An antibody Fv against a Mesorhizobium DUF982 domain-containing protein

The surface this antibody covers is made of strand residues, the loop that runs between them, and a second loop near the target's C terminus. The target is a DUF982 domain-containing protein from Mesorhizobium, and this patch of it mixes charged side chains, hydrophobic ones and exposed backbone.

Target sequence: MRSFSSPVYVRTDRLGLCYGVDHVQKAAEQLRKWSKRGPRWHKAMILCQSALEGDPIDPQIIRKAFQAAAKEADMLFPSD

Starting Fv: VH: EVQLVESGGGLVQPGRSLRLSCAASGFTSSRLAFHWARQVPGKGLEWVSGIEWATSYTEYADSVKGRFAMSRDNAKNSLYLEMNSLRTEDTALYYCAKQRVPFVGEGSSGFDVWGQGTTVTVSS VL: DIQMTQSPSSLSASVGDRVTITCRASQSISNWLSWYQQKPGKAPKLLINSASTLQSGVPPWFSGSGSGTDFTLTISSLQPEDFATYYCQQLYSYPTTFGQGTKVEIK

Folding the sequences together gives this model.
Amino acid sequence: MRSFSSPVYVRTDRLGLCYGVDHVQKAAEQLRKWSKRGPRWHKAMILCQSALEGDPIDPQIIRKAFQAAAKEADMLFPSD
Amino acid sequence: EVQLVESGGGLVQPGRSLRLSCAASGFTSSRLAFHWARQVPGKGLEWVSGIEWATSYTEYADSVKGRFAMSRDNAKNSLYLEMNSLRTEDTALYYCAKQRVPFVGEGSSGFDVWGQGTTVTVSS
Amino acid sequence: DIQMTQSPSSLSASVGDRVTITCRASQSISNWLSWYQQKPGKAPKLLINSASTLQSGVPPWFSGSGSGTDFTLTISSLQPEDFATYYCQQLYSYPTTFGQGTKVEIK
């Protein structure tokens, strides 16, 4: 598992319940569920897929890209 | 500390409109939901609507869908409830309340901060 | 919608009594239940989350238990400040719903 330094919280399909994404595999799974797929989504997905295929990508770079994709999709609960 | 202050209540005739406001202060997290709940004097609590602060996602009780609209204003740290086509059964004390949004696998969280309420009376 | 039924609707008790209030859901809500205390003229106060987790600052003589459909709020030794109305709330599905309340009065 390639872990994030801290979770990225994203909305579920229910008001008042969010999901903590704390590693690359979970991030890829969430991205596949989202219907809003802009440039930030594509960048995050490419990075996730490359890392899962064994490329040595820093998980914190992927976390940042995933966070940007979540904000783009109106899915992000900012941590701080 | 988090504080919520409701305003905008009053006496109105059926079919008219009011806008309730909830001024929020002291919160440092955006992993929050805010809610309106109401209570007829001497009776129980009824949930009316909720909004996720970060995403603006909303939900409504069936009794108010299509008539009420909940919103937020980030610049003013405020929540609003636009109440249209008011009915006598909408008469109540209206509370604004805060909920910390739990994540999946964490337990549930109730409404941990409430305002003092603002009274809405709908009568002829 | 999930209906929440509290029992009893009211009770009379003396300081020092053990008080038990129950809340029953019309379908399973796991442990997604909160308890509130409300004094006359005041807003509700959150006591318990997740059926059994005490909110910070709540006195230790409050406790909660249950899962699924049957839940209990216990006041192990009733204090003068605990005379109030108590509500349960399910947070399992929207619309979130409250029980009708249980009024605890001084005997």

Every structure and every verdict on binding here is computed, not measured. Binder residues are marked heavy or light and numbered sequentially along each chain; all other residues belong to the target. Each design is built from and compared with the parent sequence, meaning the best one so far.

Problem: In which direction does heavy V101F, in CDR-H3, push predicted binding?

Solution: Sharply downward. The valine sits against target G16, L17, C18 and F77, whereas the phenylalanine variant cannot be placed reliably on the target. A site with such close neighbours probably lacks room for a ring.

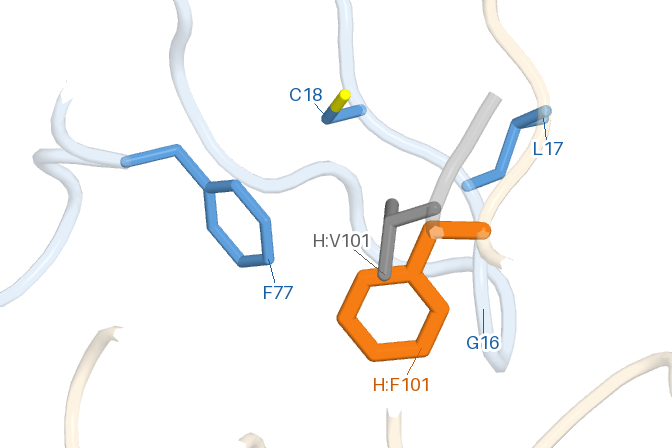
Heavy V101F, with the old side chain in gray, the new one in orange, and target G16, L17, C18 and F77 in blue. Dashes in these pictures mark polar contacts in a single prediction; the discussion ignores those that don't recur across predictions.

Problem: Does the heavy Y57E variant, altered in CDR-H2, gain or lose predicted affinity compared with the parent sequence?

Solution: It loses a great deal. The tyrosine lies against target R11 and L15, and with glutamate no convincing complex forms. An acid near arginine sounds attractive, but it likely cannot replace the broad ring surface those side chains rest on.

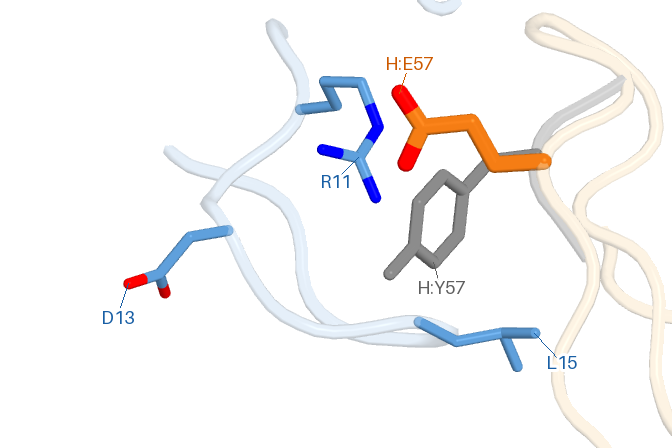
Heavy Y57E, laid onto the parent's pose, with target R11, D13 and L15.

Problem: Does heavy R31W, in CDR-H1, hurt or help modelled binding?

Solution: It helps greatly. Arginine touches only target C18; tryptophan reaches Y9, C18 and F77 and hydrogen-bonds to the backbone of P78. Heavy S30 gives up its own bond to that backbone, while heavy T55 picks up target D74 and M75. The indole seems to suit this largely hydrophobic patch, offering both a wide face and a hydrogen-bond donor. This design becomes the parent sequence.

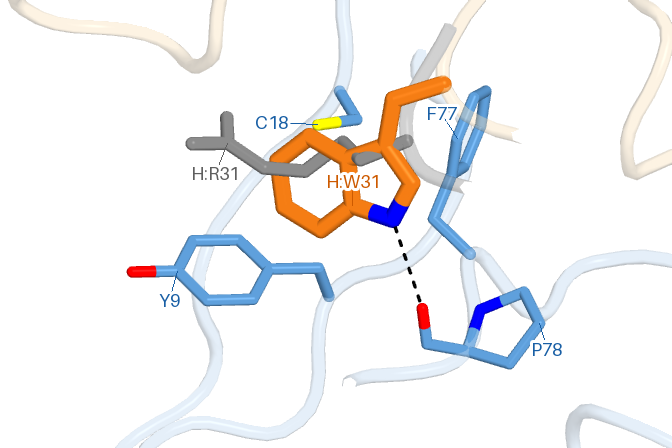
Heavy R31W with target Y9, C18, F77 and P78.

Problem: Could heavy A54L, in CDR-H2, give the binder a tighter predicted hold?

Solution: No, a far looser one. Alanine rests on target F77, and with leucine the binder finds no dependable position. The gap beside that ring may admit little more than a methyl group.

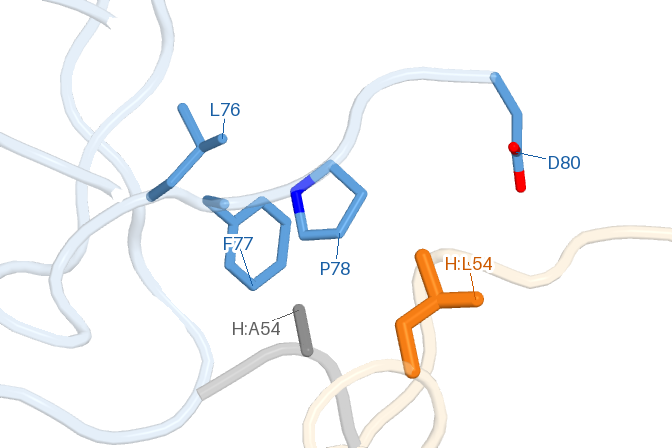
Heavy A54L with target L76, F77, P78 and D80.

Problem: Which way does heavy T55K, in CDR-H2, move computed binding?

Solution: Steeply downward. Threonine nestles among target R11, D74, M75 and F77, but the lysine variant has no trustworthy fit. Its length, and a positive charge close to R11, plausibly outweigh any attraction to D74.

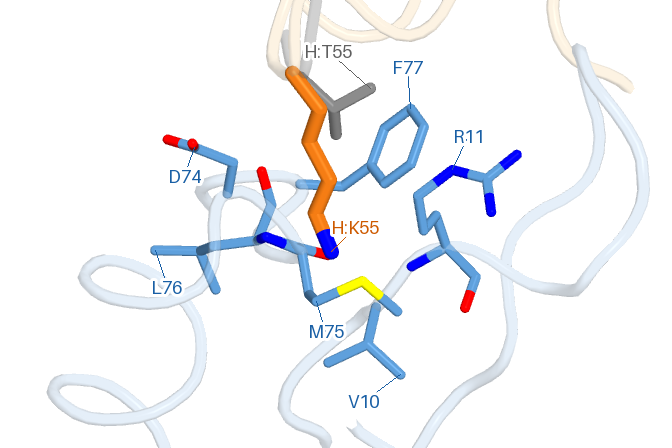
Heavy T55K, laid onto the parent's pose, with target R11, D74, M75 and F77.

Problem: Is predicted affinity gained or lost with heavy F103I, in CDR-H3?

Solution: It is gained. Phenylalanine contacts target Y9 and C18, while isoleucine in this model keeps only Y9. The smaller, branched side chain may sit more comfortably, though the contacts do not explain the gain. The swap is carried forward.

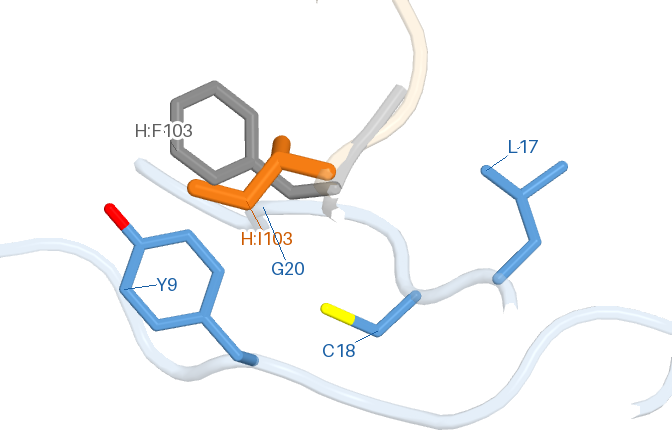
Heavy F103I with target Y9, L17, C18 and G20.

Problem: Is heavy W31D, in CDR-H1, expected to help binding or hurt it?

Solution: To hurt it badly. Tryptophan covers target Y9, C18 and F77 and bonds to the P78 backbone; with aspartate, the binder's placement becomes uncertain. A short acid can supply neither the surface nor the donor, which likely accounts for the loss.

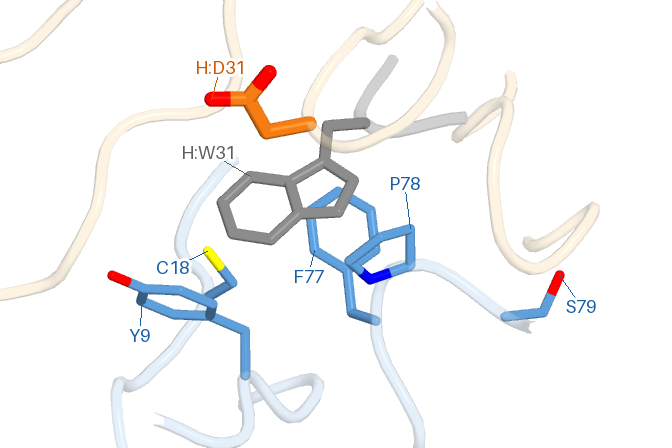
Heavy W31D with target Y9, C18, F77 and P78.

Problem: Could heavy Y57T and T58H in CDR-H2, heavy V101I in CDR-H3 and light Y92E in CDR-L3 together tighten the modelled hold?

Solution: No, it is much looser. In the parent sequence, heavy Y57 meets target R11 and L15, and heavy V101 meets target G16, L17, C18 and F77. Heavy T58 only grazes target L15, as light Y92 does target R14. The variant yields no reliable complex. Losing the heavy Y57 ring is a reasonable suspect, but the swaps cannot be judged separately.

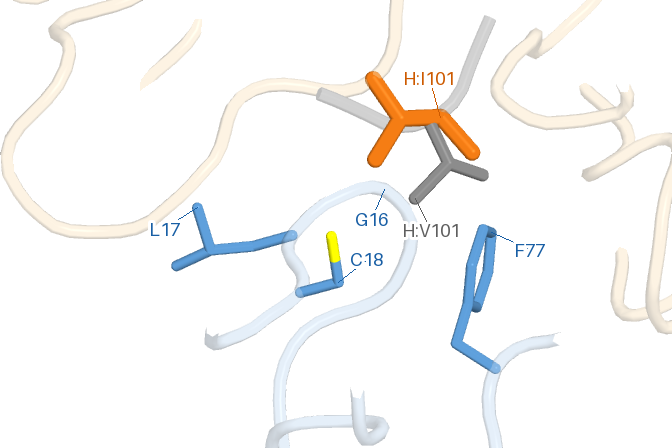
Heavy V101I with target G16, L17, C18 and F77.

Problem: In which direction does light W32G, in CDR-L1, send predicted binding?

Solution: Far downward. Tryptophan leans on target R14 and L17, and the glycine variant has no well-defined binding position. Removing the side chain presumably strips this side of the target's loop of its support.

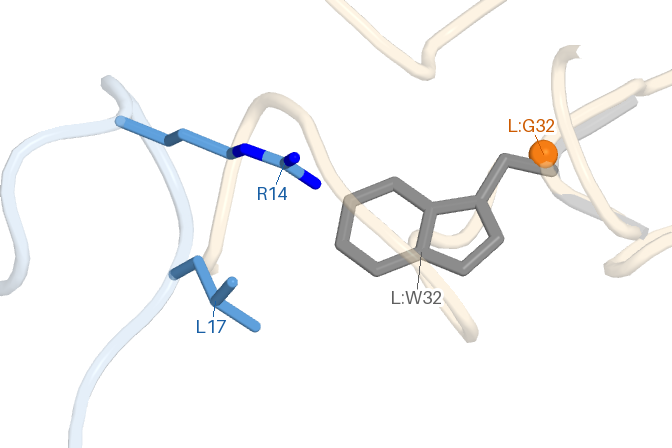
Light W32G, laid onto the parent's pose, with target R14 and L17.

Problem: Does the design with heavy E52F, in CDR-H2, gain or lose computed affinity?

Solution: It loses heavily. Glutamate forms a salt bridge with target R11, hydrogen-bonds to the G16 backbone and touches L15 and F77. With phenylalanine, no credible arrangement emerges. The ring can make neither polar interaction, and its bulk may add to the trouble.

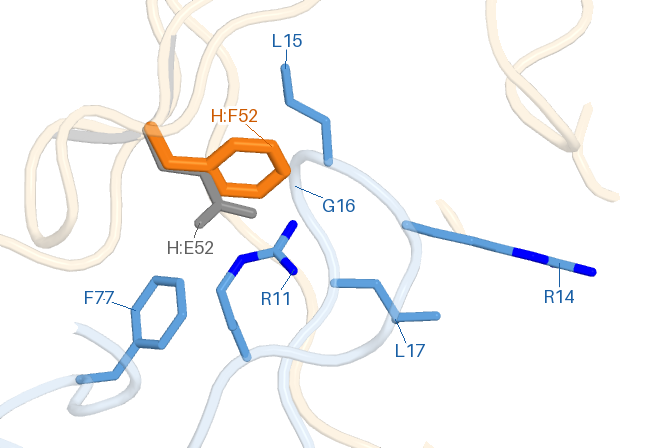
Heavy E52F, laid onto the parent's pose, with target R11, L15, G16 and F77.

Problem: Taken together, do heavy L32D, T55L and V101F, one in each heavy CDR, and light W32F in CDR-L1 hurt or help predicted binding?

Solution: They hurt severely. Heavy L32 has no lasting contact to lose, but heavy T55 adjoins target R11, D74, M75 and F77, heavy V101 lies against target G16 to C18 and F77, and light W32 meets target R14 and L17. The variant cannot be positioned with confidence. Heavy V101F was damaging alone and might suffice here, so we learn little about its companions.

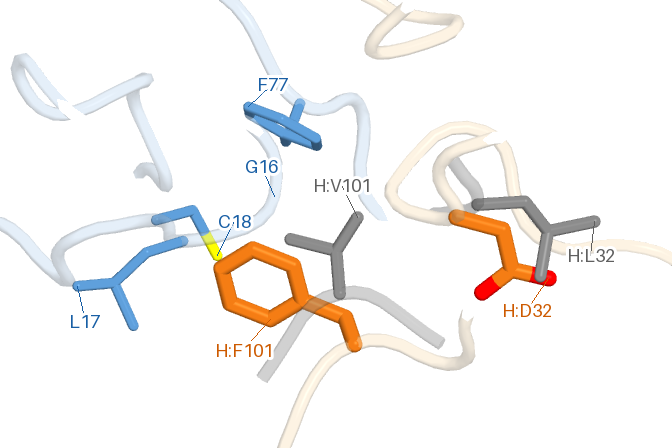
Heavy V101F and L32D, laid onto the parent's pose, with target G16, L17, C18 and F77.

Problem: Might heavy E52L, in CDR-H2, give a firmer predicted grip?

Solution: No, a much weaker one. Leucine is nearer to glutamate in size, but it cannot pair with target R11 or bond to the G16 backbone, and again the complex is ill-defined. Since both hydrophobic replacements fare poorly, the missing carboxylate is a likelier cause than bulk alone.

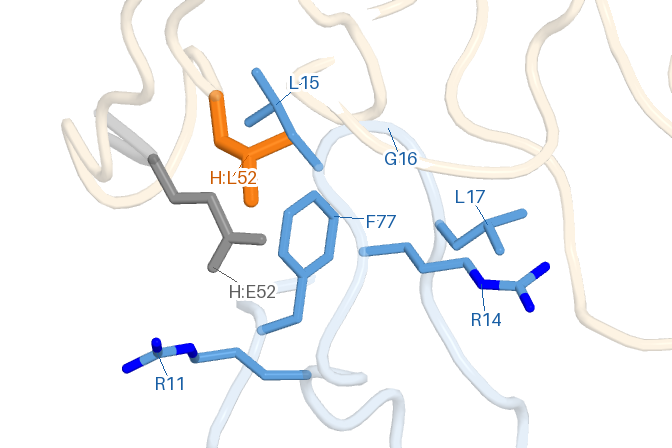
Heavy E52L with target R11, L15, G16 and F77.

Problem: Where does heavy Y57L, in CDR-H2, take modelled binding?

Solution: A long way down. The tyrosine's packing against target R11 and L15 gives way to an uncertain placement. Neither glutamate nor leucine stands in for it, which suggests that the site needs the flat ring, its reach or its hydroxyl, beyond simple hydrophobicity.

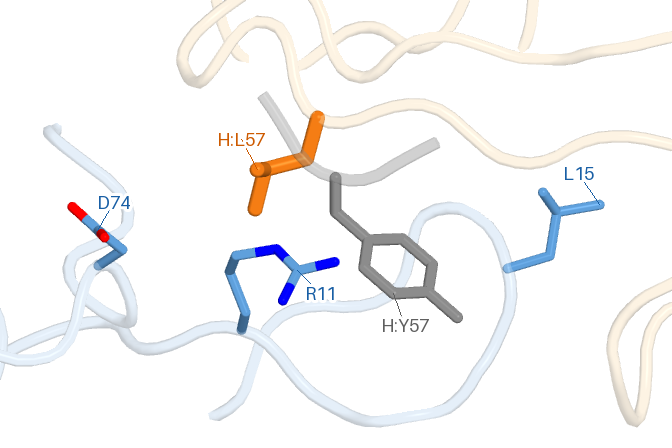
Heavy Y57L with target R11, L15 and D74.

Problem: Does a design combining heavy S29E in CDR-H1, heavy P102A and S108G in CDR-H3, and light Y94D in CDR-L3 gain or lose predicted affinity?

Solution: It gains. Heavy A102 keeps the proline's backbone hydrogen bond with target C18 and adds one with G16, plausibly because alanine has the amide hydrogen that proline lacks. Where light Y94 lay against target L15, light D94 bonds to that residue's backbone and contacts target R14, whose charge may welcome an acid. Heavy S29E gives up a hydrogen bond to target D80 with no steady contact in return, and heavy position 108 has no steady contact before or after. No single swap can take the credit, and all four enter the parent sequence.

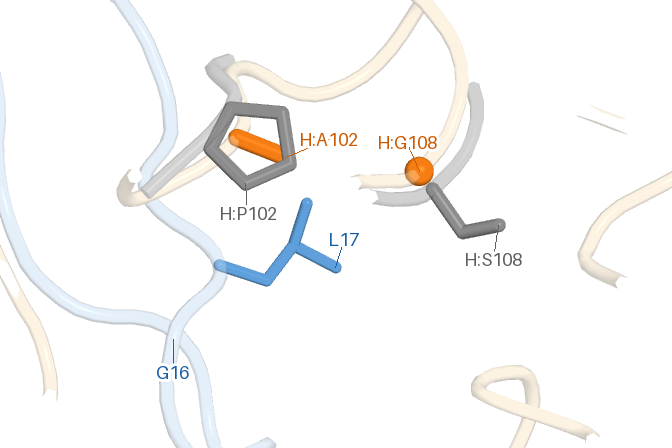
Heavy P102A and S108G with target G16 and L17.

Problem: Does heavy E59D, in CDR-H2, help or hurt computed binding?

Solution: Neither. Both acids merely brush target L15, so shortening the side chain probably disturbs little. The parent sequence keeps its glutamate.

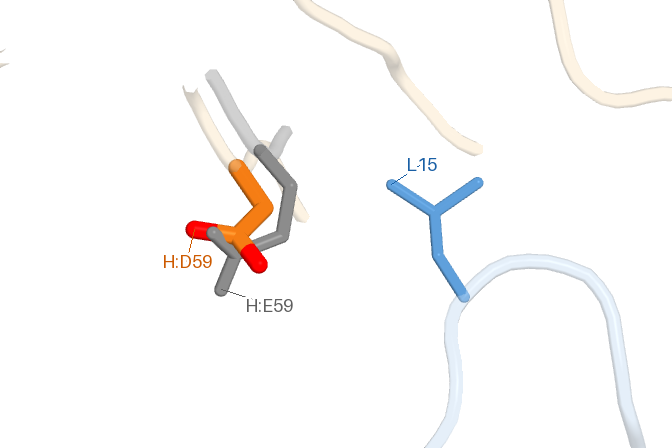
Heavy E59D with target L15.

Problem: Could light Y92F, in CDR-L3, strengthen the expected hold on the target?

Solution: No, the hold stays similar. Either residue hydrogen-bonds to target R14 through its own backbone, so the tyrosine hydroxyl appears dispensable. The swap is not kept.

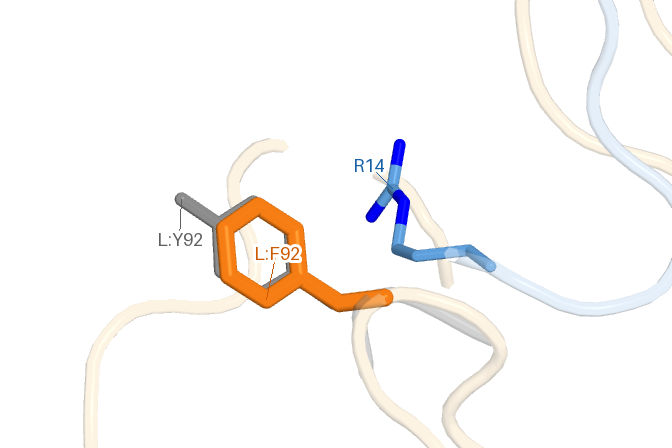
Light Y92F with target R14.

Problem: Which way does heavy V104G, in CDR-H3, push predicted binding?

Solution: Downward. Glycine preserves the backbone hydrogen bond with target C18 but loses the valine's contact with L17 and Y19. That missing hydrophobic cover, perhaps along with a floppier loop, is the likely cost. Valine stays.

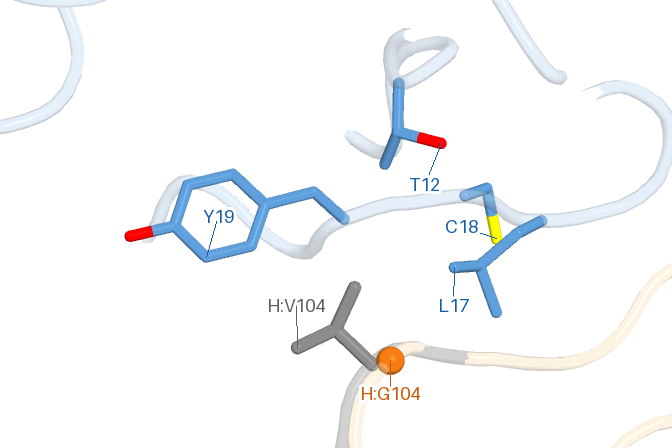
Heavy V104G with target T12, L17, C18 and Y19.

Problem: Does the heavy I51F variant, altered in CDR-H2, gain or lose modelled affinity?

Solution: Neither; it is roughly conserved. Both residues only skim target L15, and although heavy E52 loses its contact with target F77, that seems to matter little. The parent sequence is unchanged.

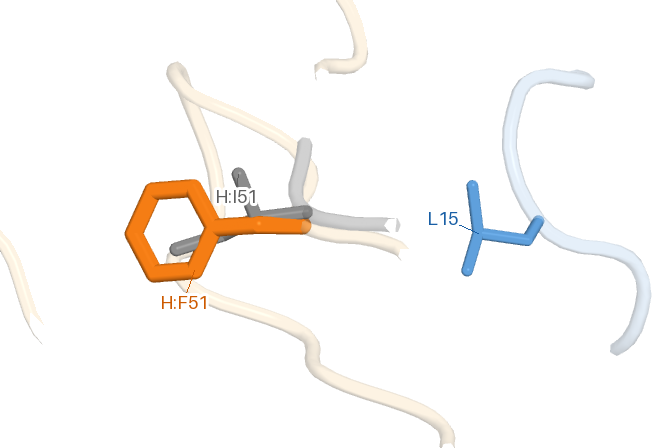
Heavy I51F with target L15.

The best design overall carries heavy S29E, R31W, P102A, F103I and S108G with light Y94D. It has a confidently modelled interface and is predicted to bind far better than the starting Fv.

Final Fv: VH: EVQLVESGGGLVQPGRSLRLSCAASGFTESWLAFHWARQVPGKGLEWVSGIEWATSYTEYADSVKGRFAMSRDNAKNSLYLEMNSLRTEDTALYYCAKQRVAIVGEGGSGFDVWGQGTTVTVSS VL: DIQMTQSPSSLSASVGDRVTITCRASQSISNWLSWYQQKPGKAPKLLINSASTLQSGVPPWFSGSGSGTDFTLTISSLQPEDFATYYCQQLYSDPTTFGQGTKVEIK

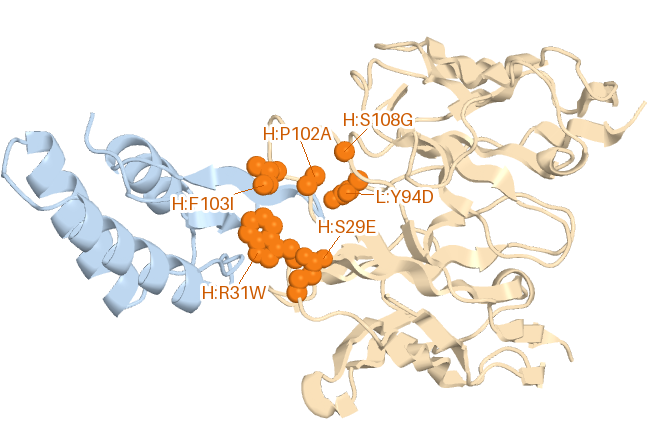
The whole final complex, with the target in pale blue, the binder in pale orange and the side chains that differ from the start as orange spheres.

What, then, does this target want from a binder? The predictions favor aromatic side chains in three places: tryptophan at heavy 31 over target Y9, C18 and F77, tyrosine at heavy 57 against target R11 and L15, and tryptophan at light 32 beside target L17. They favor glutamate at heavy 52, pairing with target R11 and the G16 backbone. Around target F77 they otherwise prefer compact residues, namely heavy A54, T55 and V101.

Along CDR-H3, the models favor backbone hydrogen bonds from heavy 102 to target G16 and C18 and from heavy 104 to C18, with isoleucine at heavy 103 on target Y9 and valine at heavy 104 on target L17 and Y19. Alanine at heavy 102 and aspartate at light 94 look useful, though they are supported only as part of a group. Heavy 51, heavy 59 and light 92 each tolerate the one similar residue tried there alone.

The predictions argue against bulky residues at heavy 54 or 101, lysine at heavy 55, a hydrophobic replacement for the acid at heavy 52, loss of the rings at heavy 31, heavy 57 or light 32, and removal of the side chain at heavy 104.